A surface that mixes oily side chains, charged groups and exposed backbone poses a chemical problem: a binder must cover the first, accommodate the second and find hydrogen-bond partners for the third, all in one pose. Here that surface belongs to a putative transcriptional regulator from Neorhizobium, and the binder is a nanobody.

Target: MATLRINIATASDIIADFEASRNPGKPTYSFATWQDLHAALTPNRVAILAAMKNRGGMTMREVSRLVKRDFRPVHADLAGLLKIGLLDRHEAGVIFPYTDVHIDISDISKAA

Starting nanobody: QVQLVESGGGSVQAGGSLRLSCAASGSTFILFLMGWFRQAPGKEREGVAALIASDGSTYYANSVKGRFTVSLDNAKNTVYLQMNSLKPEDTALYYCAATVIIPFGGDSSVFVRYWGQGTQVTVSA

Predicted starting complex, target first:
Amino acid sequence: MATLRINIATASDIIADFEASRNPGKPTYSFATWQDLHAALTPNRVAILAAMKNRGGMTMREVSRLVKRDFRPVHADLAGLLKIGLLDRHEAGVIFPYTDVHIDISDISKAA
Amino acid sequence: QVQLVESGGGSVQAGGSLRLSCAASGSTFILFLMGWFRQAPGKEREGVAALIASDGSTYYANSVKGRFTVSLDNAKNTVYLQMNSLKPEDTALYYCAATVIIPFGGDSSVFVRYWGQGTQVTVSA
Repeated sequence: MATLRINIATASDIIADFEASRNPGKPTYSFATWQDLHAALTPNRVAILAAMKNRGGMTMREVSRLVKRDFRPVHADLAGLLKIGLLDRHEAGVIFPYTDVHIDISDISKAA
Repeated sequence: QVQLVESGGGSVQAGGSLRLSCAASGSTFILFLMGWFRQAPGKEREGVAALIASDGSTYYANSVKGRFTVSLDNAKNTVYLQMNSLKPEDTALYYCAATVIIPFGGDSSVFVRYWGQGTQVTVSA
């Protein structure tokens, strides 16, 4: 069972976190700004991840049918998600290998 | 996705030396920071040593300063930990950690931290 963690953190924050051994054993995706997070995780892309959660590997056309959207824009979204590693390649196509997603915006006062 | 493979752990007597390696491989990435953490039985995981890839800056825990040296081979994306004058209290499972930068359009990027599975270091009195 794997939980994906996503947060907002700068290069300086990441260096400072070396001394704090929090969240060992799983990948953490840190975006420098809310704008970067929003650009990577659009509403359409979040809907794809939500639909693929707990489903194993699927073809890109299966994902398109699952979310009931045209194939070309879904393919573009899947390519973007593969590029940053939020989706993985699989023998059956693509897979979202996490059971949960935790987005930590506890620093939202800095972004506002 | 990035995979980290550690090697070089083992058993030594106090005063001995070991050299750990950790190689990062996988999809296109820019290495930002690599380092080592350790966890002894019944204790929390603690940072040991790290190196920033862009400028070579290093960071060490006080308990290992002067005894341990972290280095990076940028061409191989491999970090090393030279451990000298080992003490029984250095016994722990040693984890490699790497933070990479993945660009994803325009000037946007994401920092992703990955962990290795760990390699055991045992120092007997």

All structures and outcomes here are computed, and none has been checked by experiment. Residues are numbered sequentially along each chain, without an antibody numbering scheme. Each round mutates the baseline, the best nanobody so far, mostly in its binding loops, CDR1 to CDR3.

Problem: Is F32I+Y114H predicted to be beneficial, detrimental or neutral?

Solution: Strongly detrimental. In CDR1, F32 rests against the target's helical residues A11 and I15, while the shorter isoleucine holds no lasting contact. In CDR3, histidine 114 only grazes target P27, where tyrosine had no stable partner. Losing the aromatic ring's packing is the likelier cause, though paired mutations cannot be judged separately.

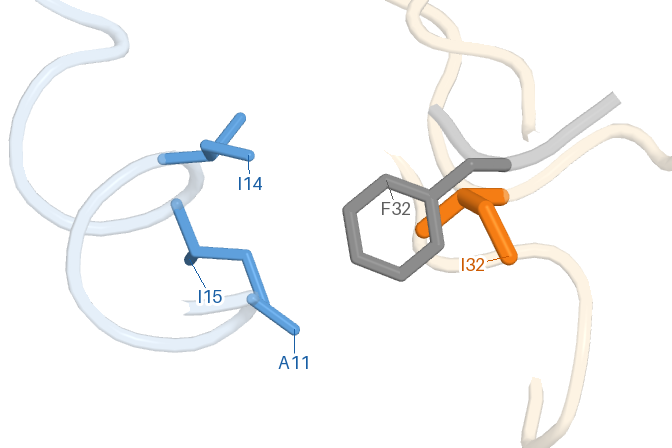
F32I beside target A11, I14 and I15, with the old side chain gray, the new one orange and target residues blue. Only one of the repeated predictions is pictured each time, with dashes for its possible hydrogen bonds; the text counts only contacts that most of the models share.

Problem: Does F104L+V110I bind less or more avidly than the baseline?

Solution: Less avidly, the prediction says. Both positions lie in CDR3. F104 spans target F31, D36, A40 and I84, but leucine reaches only F31 and I84. Isoleucine 110 keeps valine's contacts with target Y29 and F31 and drops S30. Both changes preserve hydrophobic character, so shape probably matters here.

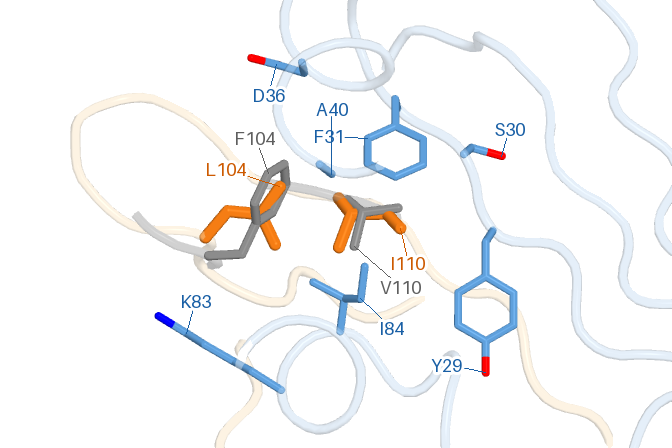
F104L+V110I with target Y29, S30, F31, D36, A40 and I84.

Problem: For predicted binding, is A50L+V110W an upgrade or a downgrade?

Solution: A large downgrade. In the baseline, A50 in CDR2 touches target F18, and V110 lies along the target strand from Y29 to F31. With both enlarged, the nanobody cannot be placed reliably. Crowding is plausible, but there are no trustworthy contacts to confirm it.

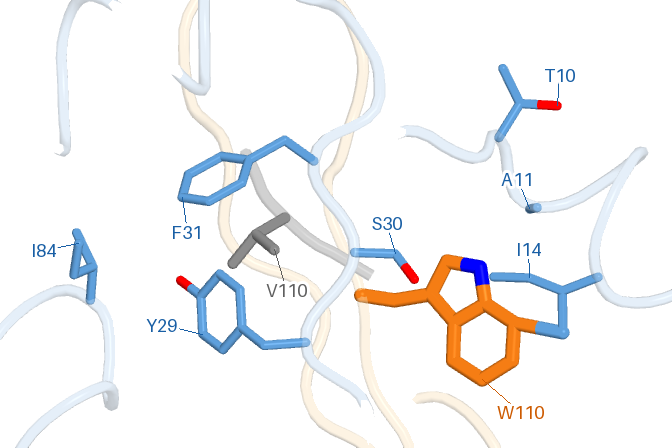
V110W with target I14, Y29, S30, F31 and I84.

Problem: Tighter or looser binding after P103V+S109R?

Solution: Looser, as modelled. Valine loses the light touch that P103 makes on target K83. Arginine 109 adds a backbone hydrogen bond to target A32, where serine had no regular contact, but nearby F104 slips off target D36 and A40. Removing the rigid proline may let CDR3 change shape.

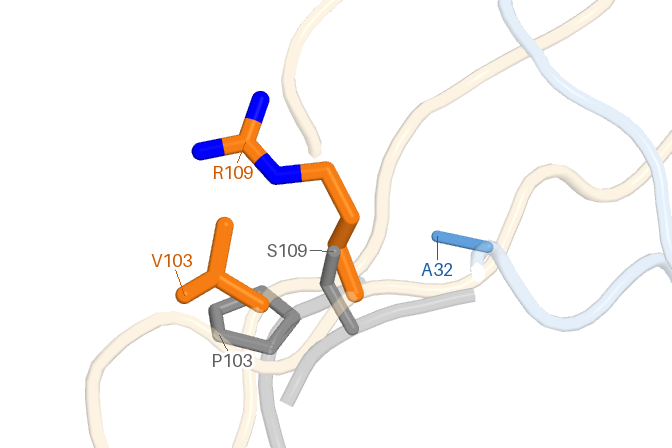
P103V+S109R with target A32.

Problem: True or false: V110F+F111I binds less tightly than the baseline.

Solution: True, and the predicted loss is large. In the baseline, V110 lines the target strand, while its CDR3 neighbor F111 covers target A11 and I14 and hydrogen-bonds backbone to backbone with target S30. Shifting the aromatic ring one position leaves no dependable model of the complex, so the cause stays uncertain.

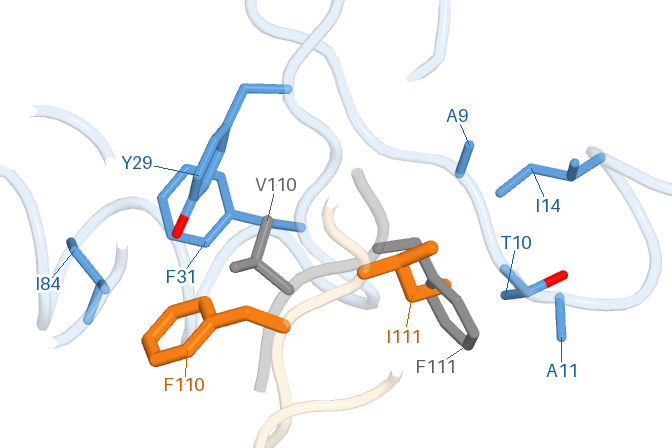
V110F+F111I with target A11, I14, Y29, F31 and I84.

Problem: Which label fits T99V+S108H: beneficial, detrimental or neutral?

Solution: Neutral, by prediction. In CDR3, valine 99 keeps threonine's contact with target I14 and adds F18. Histidine 108 preserves serine's hydrogen bond to target D36 and also reaches A39. The extra contacts bring no clear gain, and the baseline stays.

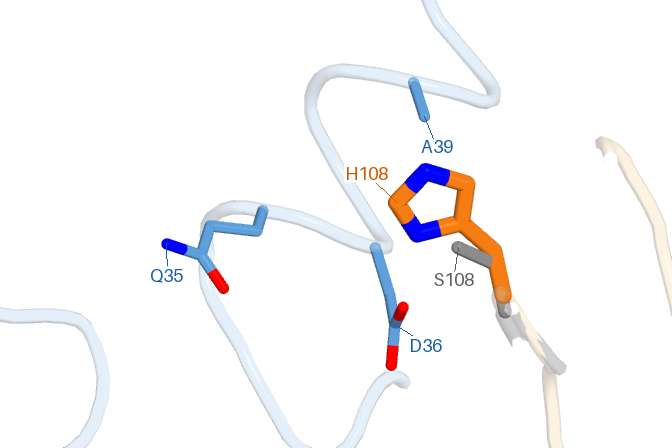
S108H with target Q35, D36 and A39.

Problem: Is A50R+S109M expected to bind less or more avidly?

Solution: More avidly. Arginine 50 retains alanine's contact with target F18 and extends to E19, forming a salt bridge. Its long hydrocarbon stem and positive tip suit an aromatic residue beside an acidic one. Methionine 109 merely brushes target F31 and D36, so arginine looks the likelier contributor. Both mutations enter the baseline.

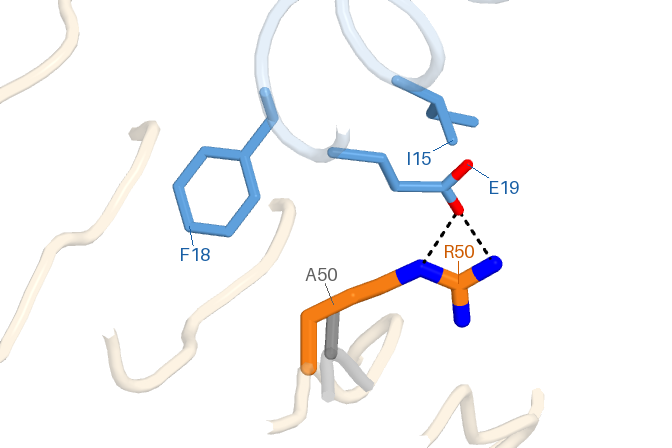
A50R with target I15, F18 and E19.

Problem: Upgrade or downgrade: V110L+V112I?

Solution: A predicted downgrade. Leucine 110 adds target S30 to valine's current partners, Y29, F31 and I84. Position 112, also in CDR3, touches target Y29 either way. Elsewhere some contacts appear, but the nanobody's A97 and R113 lose target F18, and F104 loses target A39. The extra bulk may nudge the loop out of place.

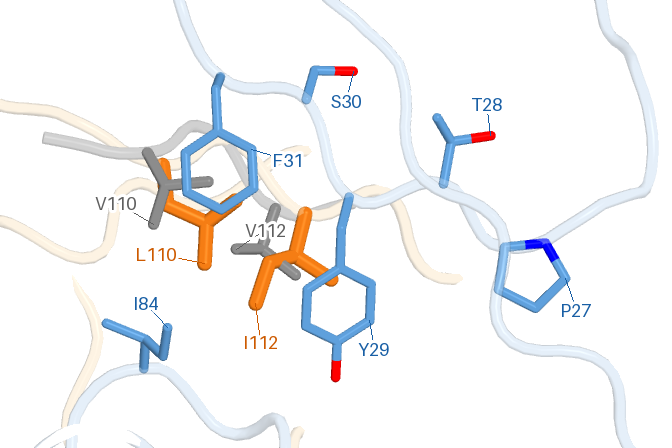
V110L+V112I with target Y29, S30, F31 and I84.

Problem: Does R113K+Y114I tighten or loosen binding?

Solution: It tightens predicted binding. Near the end of CDR3, R113 leans on target F18 and T28. Lysine keeps the backbone hydrogen bond to T28 and trades that packing for a salt bridge with target D17 and a hydrogen bond to S21. Isoleucine 114 touches target P27 more lightly than tyrosine now does. A better-placed positive charge may explain the gain, and both mutations are carried forward.

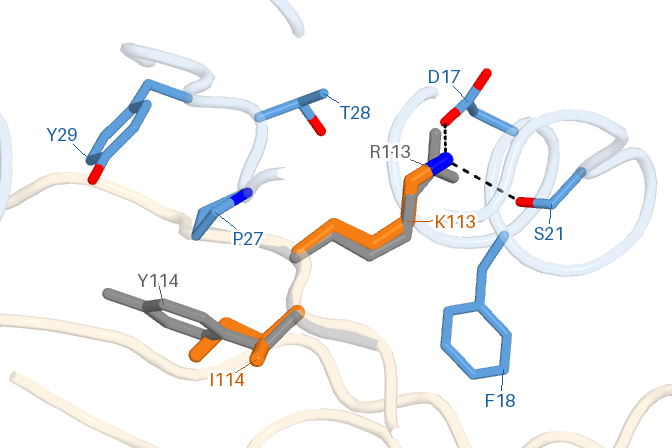
R113K+Y114I with target D17, F18, S21, P27 and T28.

Problem: True or false: F111E+I114L binds less tightly than the baseline.

Solution: True, according to the model. Glutamate 111 still touches target I14 and keeps the backbone bond to S30, while leucine 114 sits more firmly on target P27. The contacts alone do not explain the loss, but replacing a ring with a charge beside hydrophobic I14 probably costs favorable contact with water.

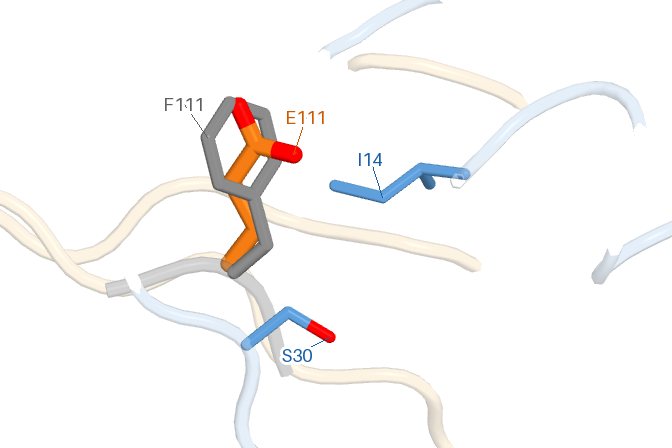
F111E with target I14 and S30.

Problem: Choose a label for V110Y+K113S: beneficial, detrimental or neutral.

Solution: Detrimental to predicted binding. Tyrosine 110 keeps target Y29 and F31, and adds both packing against I84 and a hydrogen bond to its backbone. Serine 113 retains the backbone link to target T28 but loses lysine's bonds to D17 and S21. That loss may outweigh anything tyrosine offers.

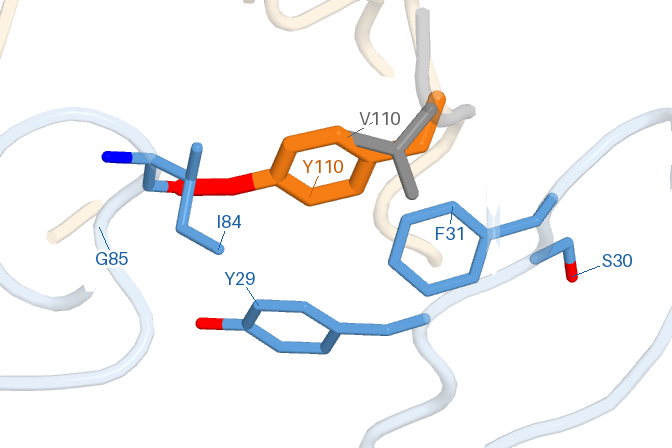
V110Y with target Y29, S30, F31 and I84.

Problem: Will F104I+V112I bind less or more avidly?

Solution: Less avidly, as computed. Isoleucine 104 holds target F31 and I84 but gives up the ring's contacts with D36, A39 and A40, much as leucine did. Position 112 still meets only target Y29. This patch seems to need a broad, flat side chain to cover it.

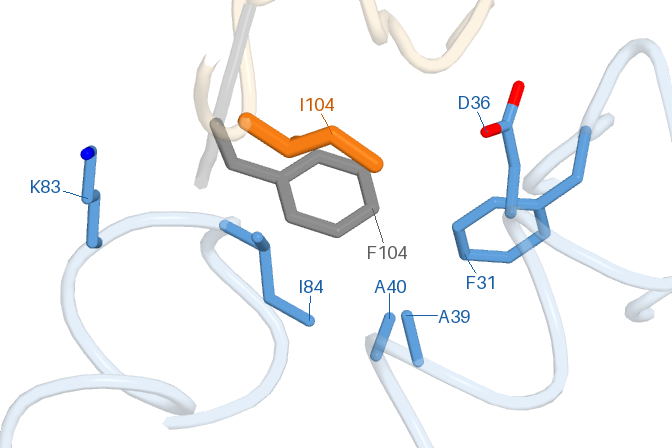
F104I with target F31, D36, A39, A40 and I84.

Problem: Is T99L+K113Y an upgrade or a downgrade?

Solution: The model calls it a downgrade. Leucine 99 touches target I14, just as threonine does. Tyrosine 113 keeps the backbone bond to target T28 and lies against F18, but forfeits D17 and S21, and CDR1 sheds some contacts with the target helix. As with serine, the missing charge may matter.

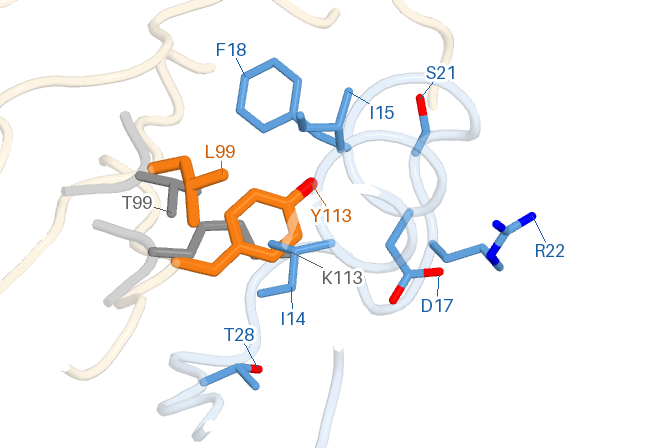
T99L+K113Y with target I14, D17, F18, S21 and T28.

Problem: Tighter or looser after S108T+I114V?

Solution: Looser, in the prediction. Threonine 108 has a hydroxyl like serine's, yet it touches target D36 without the hydrogen bond, perhaps because its methyl group restricts orientation. Valine 114 loses isoleucine's faint contact with target P27, and neighboring K113 loses its salt bridge to target D17.

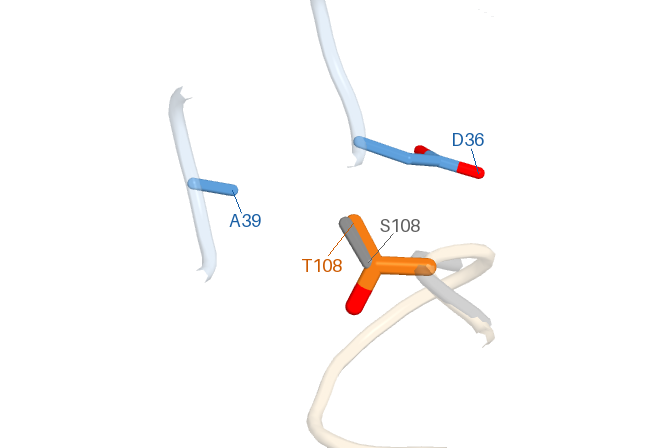
S108T with target D36 and A39.

Problem: True or false: I102L+S108T binds less tightly than the baseline.

Solution: True, by a wide predicted margin. In CDR3, I102 packs against target K83 and I84, whereas leucine retains only I84. Threonine 108 again misses the hydrogen bond to target D36, and F104 loses target A39. Small changes on both sides of F104 may together unseat this stretch of loop.

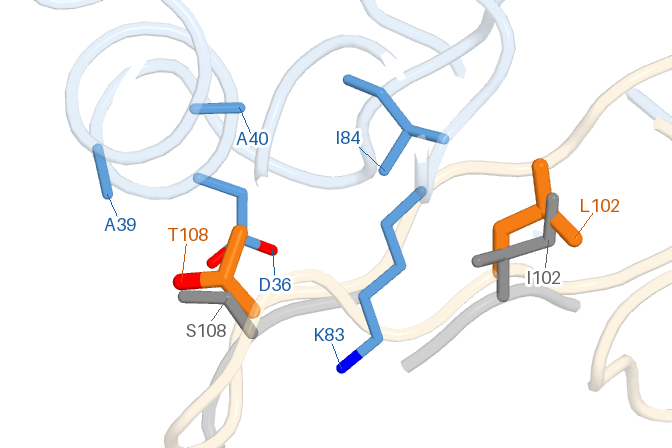
I102L+S108T with target D36, A39, K83 and I84.

Problem: Beneficial, detrimental or neutral: F32I+F111I?

Solution: Heavily detrimental, as modelled. F32 now covers target A11, I14 and I15, and isoleucine keeps only I15. Isoleucine 111 touches more target residues than phenylalanine does, adding T10, A11 and S30, but the nanobody's salt bridges to target D17 and E19 both vanish. Removing two rings may shift its seat on the helix.

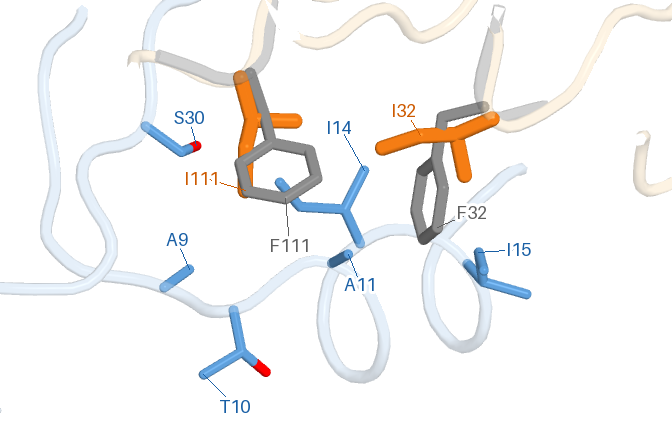
F32I+F111I with target T10, A11, I14, I15 and S30.

Problem: Does R50I+A97R bind less or more avidly than the baseline?

Solution: Far less avidly, the model predicts. Isoleucine 50 keeps target F18 but loses E19 and the salt bridge. At the base of CDR3, arginine 97 keeps alanine's contact with target F18 and hydrogen-bonds to its backbone. Framework residues lose contacts with target S21 and P24, suggesting that the large, charged newcomer is hard to accommodate.

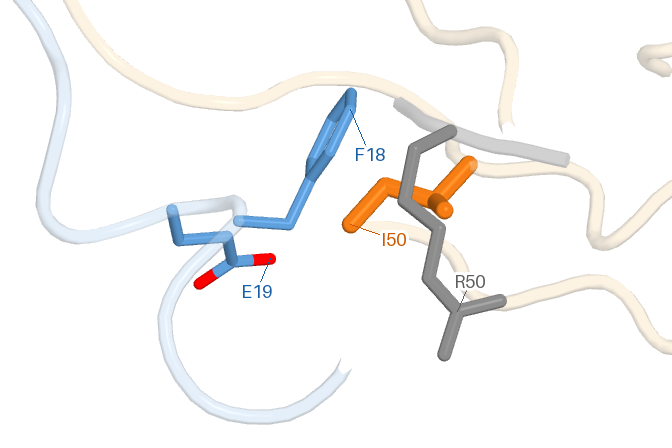
R50I with target F18 and E19.

Problem: Is R50W+S108H an upgrade or a downgrade for binding?

Solution: A predicted upgrade. Tryptophan 50 gives up the salt bridge but spreads across target I15, F18 and E19, so broad coverage appears able to replace charge pairing. Histidine 108 keeps the hydrogen bond to target D36 and packs against D36 and A39. Its earlier pairing was neutral, which hints at tryptophan without proving it. Both mutations join the baseline.

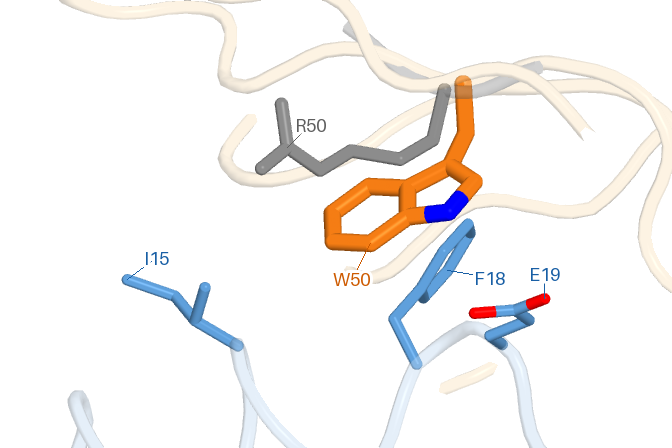
R50W with target I15, F18 and E19.

Problem: Tighter or looser binding after W50T+V110D?

Solution: Much looser, by prediction. Threonine 50 keeps only target F18, abandoning I15 and E19. Aspartate 110 gains a hydrogen bond to target Y29 but loses I84 and brings a negative charge close to target D36. Lost coverage and repulsion could both contribute.

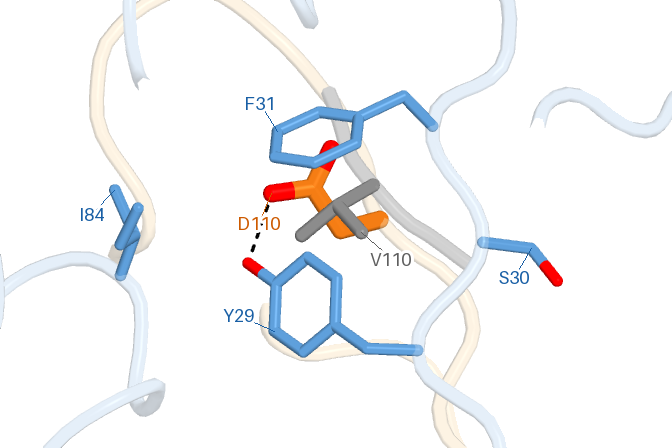
V110D with target Y29, S30, F31 and I84.

The best design is therefore the baseline from round 18, which differs from the start by A50W+S108H+S109M+R113K+Y114I. It is predicted to bind far better than the starting nanobody, with a confidently modelled interface.

Final nanobody: QVQLVESGGGSVQAGGSLRLSCAASGSTFILFLMGWFRQAPGKEREGVAWLIASDGSTYYANSVKGRFTVSLDNAKNTVYLQMNSLKPEDTALYYCAATVIIPFGGDHMVFVKIWGQGTQVTVSA

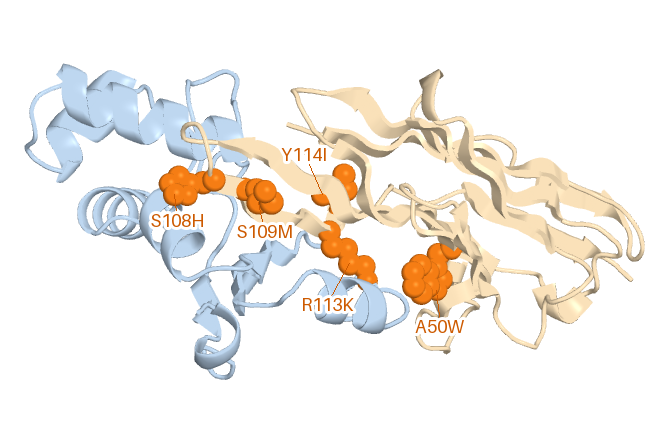
The final complex, with the target pale blue, the nanobody pale orange and side chains that differ from the start as orange spheres.

So what does this target want? The predictions favor broad cover over its I14, I15 and F18, supplied by the nanobody's F32, L33, W50 and F111. Position 50 fares best with a side chain that also reaches target E19, as arginine and tryptophan do. On the patch around target F31, A40 and I84, they favor the nanobody's aromatic F104 supported by I102, with serine or histidine at 108 hydrogen-bonding to target D36.

Along the target strand, the predictions favor compact valines at nanobody positions 110 and 112, with backbone bonds from 111 and 113 to target S30 and T28. Lysine is the preferred residue at 113, although its salt bridge to target D17 is not a steady feature of the final model.

They disfavor replacing the nanobody's phenylalanines at 32, 104 and 111, enlarging 110, placing an acid at 110 or 111, and using threonine at 108. Because every mutation came with a partner, these preferences are best supported where the same pattern recurs across rounds.